# Reading a nanobody interface on the acetolactate synthase small subunit

The target is the acetolactate synthase small subunit from Methanosphaera sp.

Target sequence: KLIEVIKVREMKPEQTIRRQLALLKIHAPTEQDKSEIIQYTNIFRGHVIDVTPKTITIEITGNPDKINALMDLLRPYGIKETAKTGITALTRGQKTL

Starting nanobody, numbered sequentially rather than by an antibody scheme: QVQLVESGGGLVQSGDSLRLSCTASGRSIINFSMGWYRQAPGKRRELVADIQPDLIIYYADSVKGRFTISRDNTKDTVYLQMNSLKPEDTAVYYCNALDEEYDEAYWGKGTQVTVSS

The predicted pose of the binder on its target:
Amino acid sequence: KLIEVIKVREMKPEQTIRRQLALLKIHAPTEQDKSEIIQYTNIFRGHVIDVTPKTITIEITGNPDKINALMDLLRPYGIKETAKTGITALTRGQKTL
Amino acid sequence: QVQLVESGGGLVQSGDSLRLSCTASGRSIINFSMGWYRQAPGKRRELVADIQPDLIIYYADSVKGRFTISRDNTKDTVYLQMNSLKPEDTAVYYCNALDEEYDEAYWGKGTQVTVSS
């Protein structure tokens, strides 16, 4: 869906700022699982949003590569639900579209 | 893009020491959080040690007092000095980098450490 496109240019990854938000609900039935997931979330600068007896839900923002790297680390616990925004991007520095 | 290359793994005996290195290419690590994780067969990848740009360090309880993480920003390298190695330390050791400027993260391909009794 496009509302209006003023100018479009292909952007190289190294020339762009790219951000995405993901919410991840992770299976975490034990206190050890929770402790590990919380620690990894903190290392990746994410945030714990919700904790239940069997799950932890986290918020992570950043470049898609960062979100994917955290998901790779968390996948063995079982990622029960995932919701992601689209990728928002702007050019770096003074250059504009 | 950033690439991470681990080295220094090998086969050693219980009680020996090893020093792992992870060198980054593509960008300076000065603003990276750098870490070592390990994965033994049949187990999940687990944190071993993490060192932040402001030099705050975290260790897993199982390695405290035996392992030391350090960084050399001029060589874009993070080290893991592993002393008093035990068979339980046998794993593939992976380097992880979190680049706060670009808000990106990277995994290395890993280096095998095997500790025999």
């Amino acid at each position: 869906k496009l509302i209006e496109v003023i100018k479009v240019r292909e952007m190289k990854p190294e020339q762009t700022i790219r951000r995405q938000l993901a919410l991840l609900k992770i299976h975490a039935p034990t206190e050890q699982d929770k402790s590990e997931i919380i620690q990894y979330t903190n290392i990746f600068r994410g945030h714990v949003i919700d904790v239940t007896p069997k799950t932890i839900t986290i918020e992570i923002t950043g470049n898609p590569d960062k979100i994917n790297a955290l998901m790779d680390l968390l996948r063995p616990y079982g990622i029960k639900e995932t919701a992601k925004t689209g990728i928002t991007a702007l050019t770096r520095g003074q250059k504009t579209l | 893009q950033v690439q991470l290359v681990e080295s220094g793994g090998g086969l050693v005996q219980s009680g020996d020491s090893l020093r792992l290195s992870c060198t980054a290419s593509g960008r300076s690590i000065i603003n990276f959080s750098m870490g070592w994780y390990r994965q033994a067969p049949g187990k999940r990848r687990e944190l071993v040690a993490d060192i932040q740009p402001d030099l705050i360090i975290y260790y897993a309880d199982s390695v405290k007092g035996r392992f030391t993480i350090s960084r050399d920003n001029t060589k874009d390298t993070v080290y893991l000095q592993m002393n008093s190695l035990k068979p339980e330390d046998t794993a593939v050791y992976y380097c992880n980098a979190l680049d706060e400027e670009y808000d990106e993260a990277y995994w290395g391909k890993g280096t095998q450490v095997t500790v025999s009794s």

All structures here are computed, and the effect of each change is inferred from a prediction of the interface, not measured.

## CDR3 and its neighbours

Q: Binder L98 lies against target F44, R45 and K66, while binder D103 forms salt bridges with target R19 and K66. What do L98I and D103K do together?

A: The predicted effect is negative, so the starting design remains the template, the best design so far on which each variant is built. I98 trades target R45 for I43. K103 loses both bridges and sits near target K66, where repulsion may contribute.

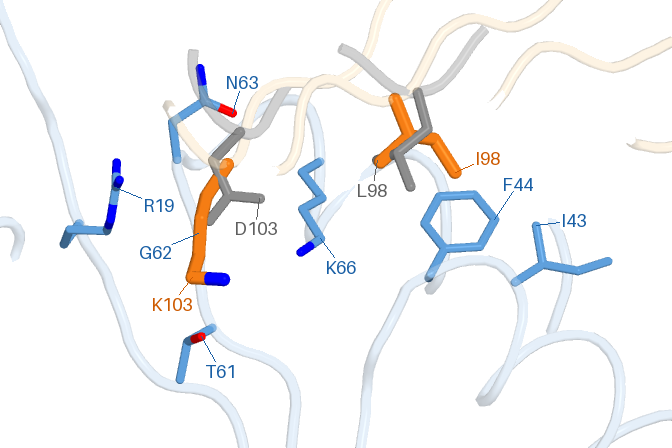
L98I and D103K near target R19, F44 and K66, with old side chains gray, new ones orange and target residues blue. Only one of the repeated predictions is pictured each time, with dashes for its possible hydrogen bonds; the discussion ignores those that don't recur across predictions.

Q: Binder Y102 rests against target R92. What happens with a larger ring, Y102W?

A: This has a negative predicted effect. W102 still meets R92 and adds a backbone hydrogen bond to target R19, so the contacts leave the loss unexplained.

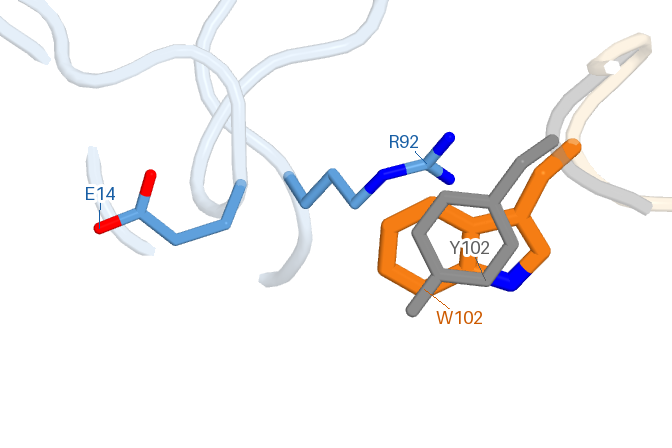
Y102W beside target E14 and R92.

Q: And if that tyrosine becomes small and polar, with Y102S?

A: The predicted effect is strongly negative. Serine only grazes target R19, N63 and R92, and hydrogen bonds from binder S33 and E104 disappear. It is probably too short to support the loop against R92.

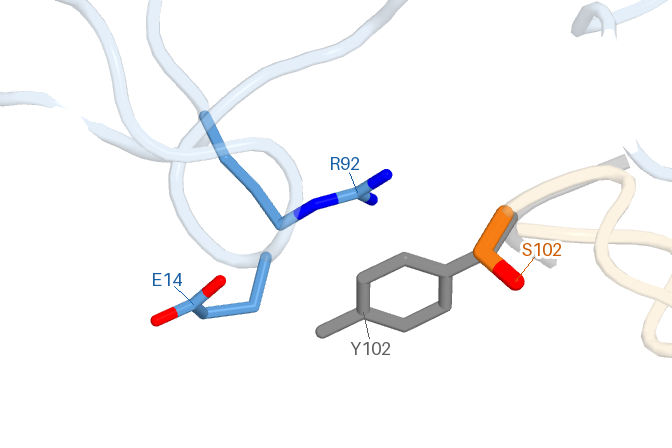
Y102S beside target E14 and R92.

Q: Binder S33 hydrogen-bonds to target R45, and binder A105 nestles against target F44 and K66. What follows from S33Q and A105H, with D103I at the bridging aspartate?

A: A large negative effect is predicted, and the binder can no longer be placed reliably. Losing the aspartate's charge is a plausible cause, though the three changes cannot be separated.

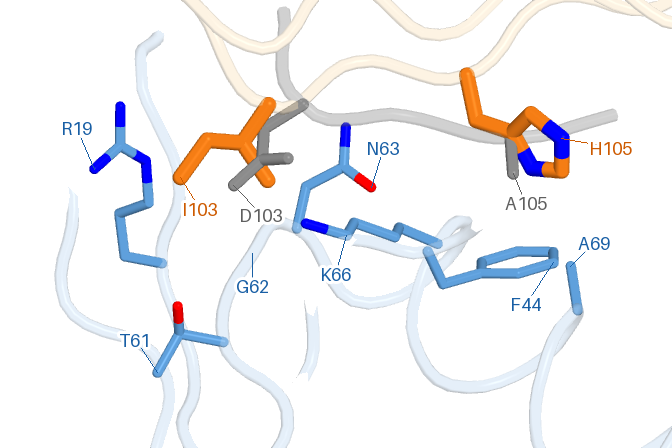
D103I and A105H near target R19, F44 and K66.

Q: In CDR2, binder Q52 just brushes target R45. How does Q52E fare?

A: Its predicted effect is strongly negative. An acid near an arginine might seem attractive, but no dependable binding arrangement emerges, leaving no contacts to explain the result.

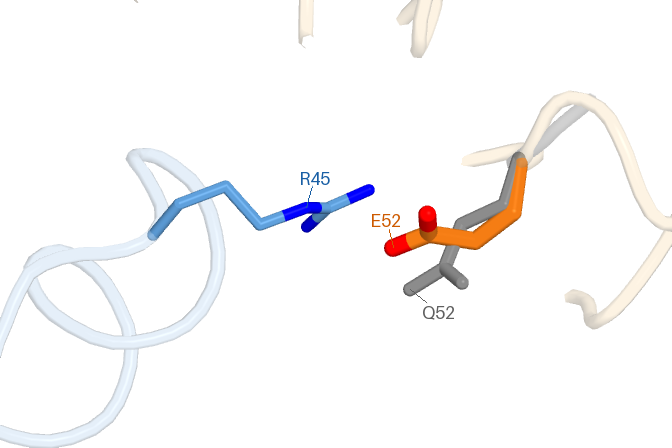
Q52E near target R45, with the variant laid onto the template's pose.

Q: What does D103K do alone, replacing the binder's partner for target R19 and K66?

A: The predicted effect is negative. The binder docks differently, with K103 against target G78, I79 and K80. This suggests that the aspartate helps hold CDR3 on its original, positively charged patch.

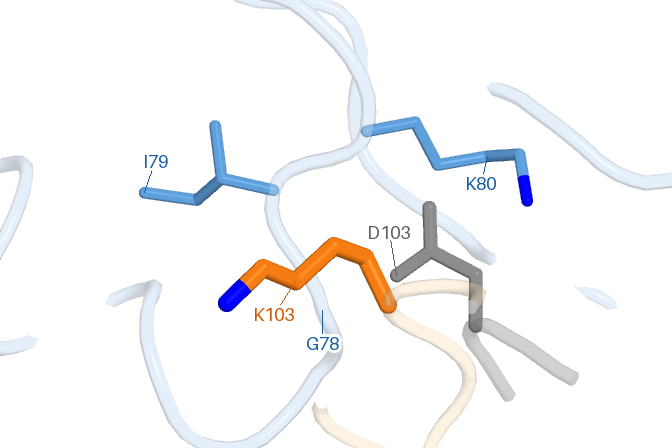
D103K near target G78, I79 and K80, with the old binder laid onto the new pose.

Q: Binder E104 hydrogen-bonds to target N63 but lies near the similarly charged D65. What comes of E104Q, together with A105N at the alanine touching target F44 and K66?

A: The pair is negative in the prediction. Q104 keeps only faint contacts, while N105 shifts to target A69 and makes a backbone hydrogen bond to D65. The lost contacts may outweigh any relief from repulsion.

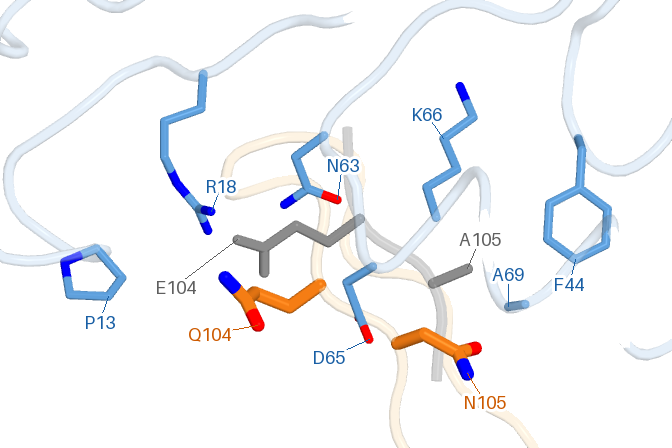
E104Q and A105N near target F44, N63, D65 and A69.

Q: Suppose the binder ring on target R92 becomes an acid, Y102E. What then?

A: The predicted effect is about neutral, and the template stays. E102 forms a salt bridge with R92 and a backbone hydrogen bond to target R19. Charge pairing apparently substitutes for the ring's packing.

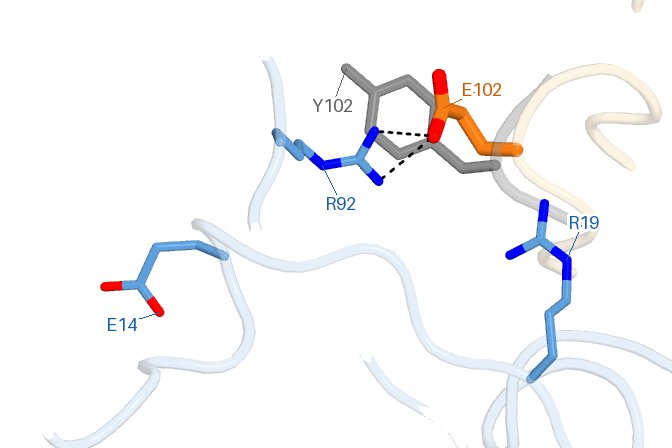
Y102E among target E14, R19 and R92.

Q: What about S33Y and D103P, at the binder's hydrogen bond to target R45 and its bridges to target R19 and K66?

A: The predicted effect is strongly negative, with no trustworthy placement. Proline lacks both the charge and a backbone NH, so it may also disturb the main-chain hydrogen bond with target N63. The tyrosine's share is unknown.

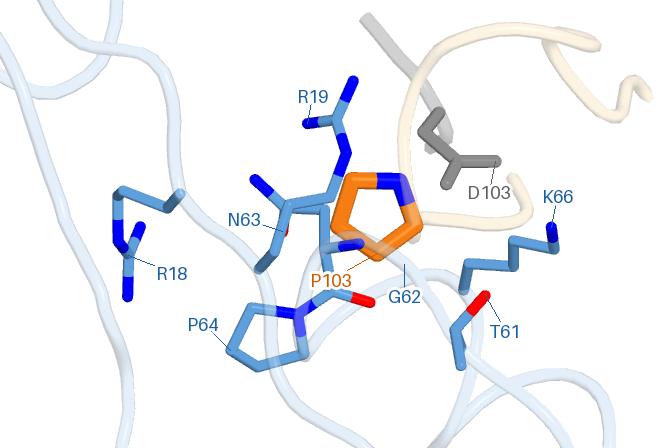
D103P near target R19, N63 and K66, with the variant laid onto the template's pose.

Q: At the same two contacts, what if the acid moves to binder position 33, through S33D and D103Y?

A: Again the prediction shows a large negative effect and an uncertain position. An acid in CDR1 seemingly cannot stand in for D103, although either change could be harmful.

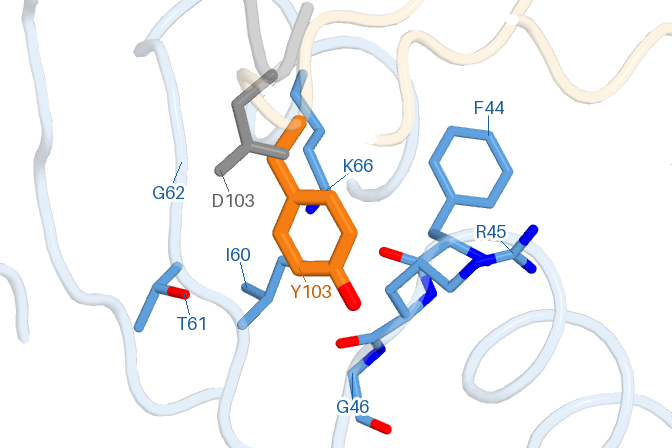
D103Y near target R45, G62 and K66, with the variant laid onto the template's pose.

Q: Binder L98 covers target F44, R45 and K66. What does L98P do?

A: Its predicted effect is strongly negative. P98 only skims target I43, and binder S33 loses its hydrogen bond. Proline probably lacks the reach to cover this partly hydrophobic surface, and may distort the loop's base.

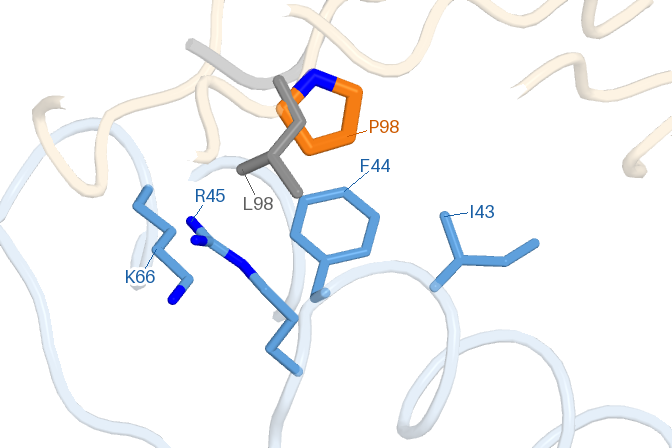
L98P beside target I43, F44, R45 and K66.

Q: Binder E100 forms a salt bridge with target R45, and binder Y102 leans on target R92. How do E100R and Y102H fare?

A: The predicted effect is negligible, and neither is kept. R100 lies against R45 despite their like charges, H102 retains R92, and binder S33 loses its hydrogen bond. Both polar links to target R45 therefore look dispensable.

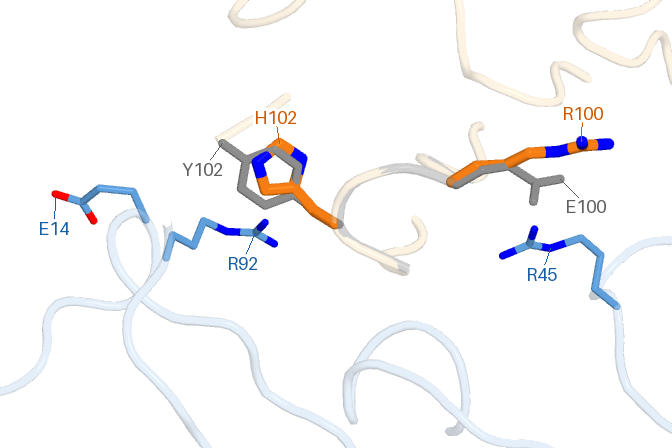
E100R and Y102H near target E14, R45 and R92.

## The CDR2 edge

Q: Binder Y58 has no consistent contact with the target. What does Y58I do?

A: The predicted effect is positive, and this variant becomes the template. I58 makes only glancing contact with target Q39. A smaller side chain may sit more easily beside that helix, but the contacts offer little explanation.

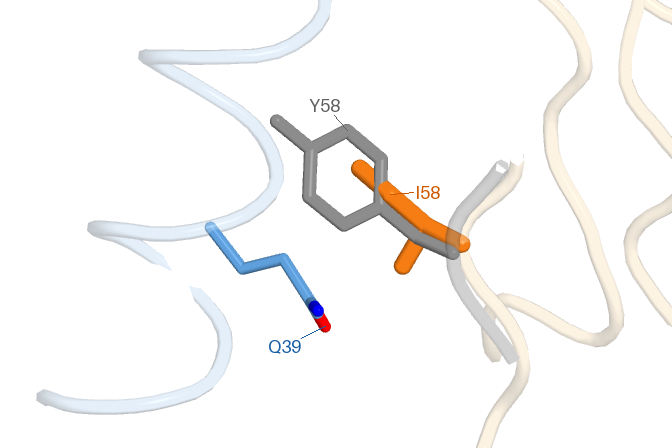
Y58I beside target Q39.

## Along CDR3 and the surrounding loops

Q: Binder Y102 meets target R92, D103 bridges to target R19 and K66, and E104 touches target N63. What follows from Y102E, D103W and E104Y?

A: A strongly negative effect is predicted, without a reliable docking geometry. Since Y102E alone is tolerated in the earlier template, suspicion falls on the two aromatics, especially the one replacing D103.

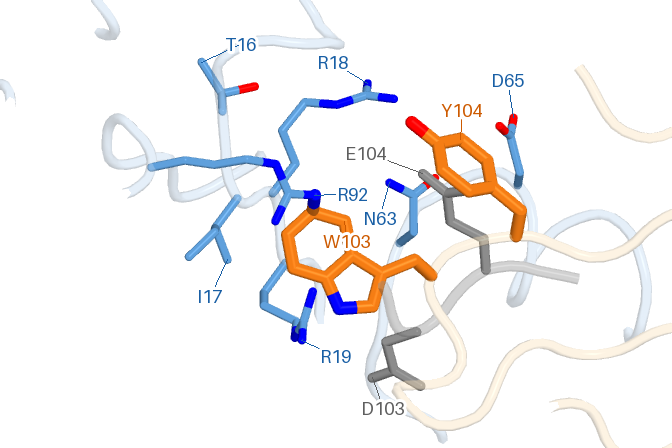
D103W and E104Y near target R19, N63 and D65.

Q: What happens when binder A105, against target F44 and K66, is lengthened by A105Q alone?

A: The predicted effect is negative. Q105 keeps K66 but exchanges F44 for target A69, and binder S33 loses its hydrogen bond. A small side chain probably lets the loop settle closer here.

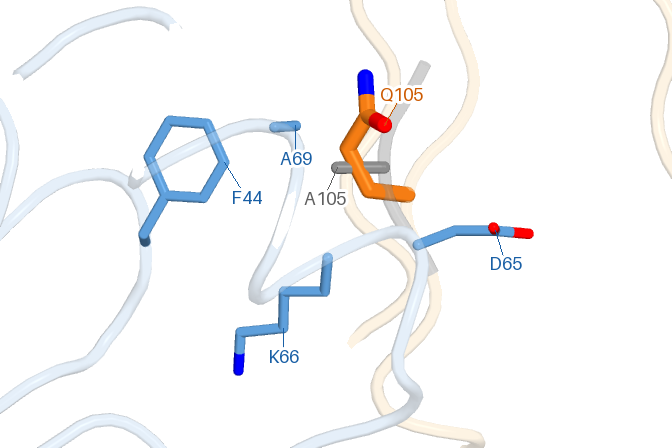
A105Q among target F44, D65, K66 and A69.

Q: Binder N96 scarcely reaches target F44, while E100 and D103 pair with the target's basic residues. What do N96R, E100D and D103G do?

A: Together their predicted effect is strongly negative. R96 makes little contact and D100 keeps the bridge to target R45, but G103 loses those to target R19 and K66. That loss is the likeliest cause, though it is not isolated.

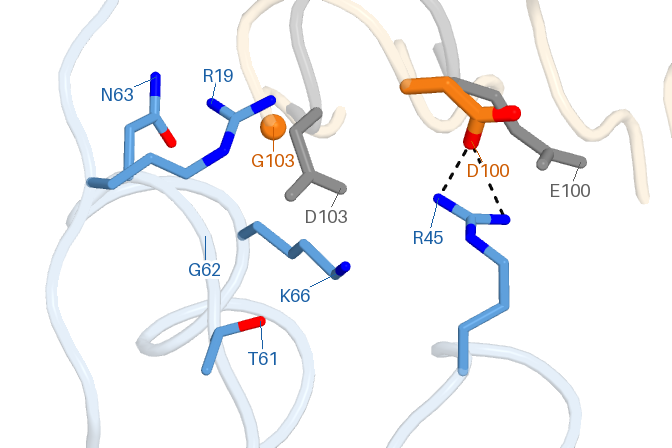
E100D and D103G near target R19, R45 and K66.

Q: Binder I30 has no lasting target contact, S33 bonds to target R45, and A105 touches target F44 and K66. What about I30S, S33G and A105V?

A: The prediction gives a negative effect. Neither S30 nor G33 engages the target, V105 trades F44 for target A69, and several framework contacts vanish. Extra bulk at 105 may again contribute.

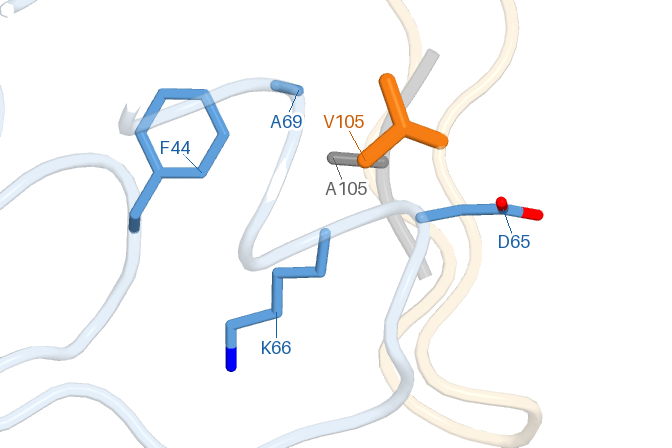
A105V among target F44, D65, K66 and A69.

Q: Binder L55 makes no regular contact, E100 pairs with target R45, and E104 touches target N63 near D65. What results from L55G, E100Y and E104S?

A: The predicted effect is positive, and all three enter the template. G55 stays free of the target, Y100 lies against R45, and S104 keeps N63. Binder D103 gains a third salt bridge, to target R45. Removing two acids may ease repulsion from D65 and free R45 for D103, but no single change can be credited.

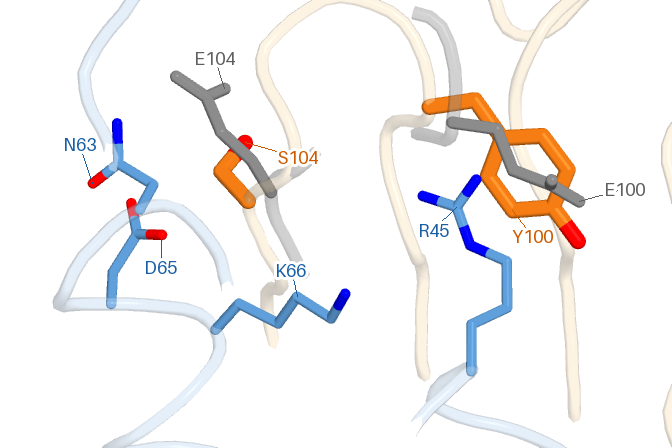
E100Y and E104S near target R45, N63 and D65.

Q: Binder S33 now lacks a stable contact, and binder Y106 only grazes target D65. What do S33G and Y106R do?

A: Their predicted effect is positive, and both are kept. Neither new residue touches the target consistently, so the contacts do not explain the gain. Longer-range attraction between R106 and D65 is one possibility.

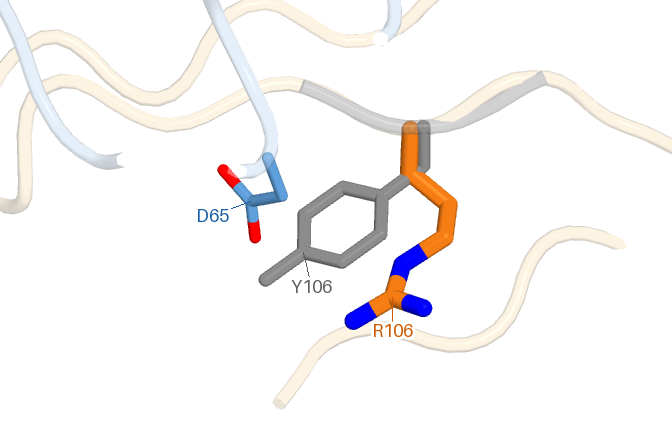
Y106R near target D65.

## The whole interface

The best design carries S33G, L55G, Y58I, E100Y, E104S and Y106R, and its predicted interface is far better than that of the start.

Final sequence: QVQLVESGGGLVQSGDSLRLSCTASGRSIINFGMGWYRQAPGKRRELVADIQPDGIIIYADSVKGRFTISRDNTKDTVYLQMNSLKPEDTAVYYCNALDYEYDSARWGKGTQVTVSS

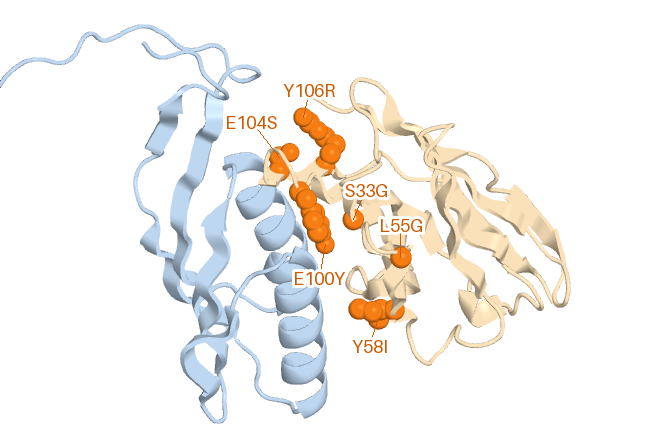
The final complex, with the target pale blue, the binder pale orange and side chains that differ from the start as orange spheres.

The predictions favor a binder anchored by aspartate at 103, facing target R19, R45 and K66, with leucine at 98 covering target I43 and F44. Position 102 needs to reach target R92: tyrosine or glutamate serves, as apparently does histidine. Alanine suits 105. Isoleucine is favored at 58, while Y100, S104, R106 and the glycines at 33 and 55 have support only in combinations.

The binder's framework, never varied here, supplies the rest. Its hydrophobic Y37, L47 and W107 cover target Y40, I43, A69 and L73, and its R44 pairs with target D33 and E36.

The predictions argue against replacing binder D103, enlarging A105, or placing proline at 98, serine or tryptophan at 102, or glutamate at 52.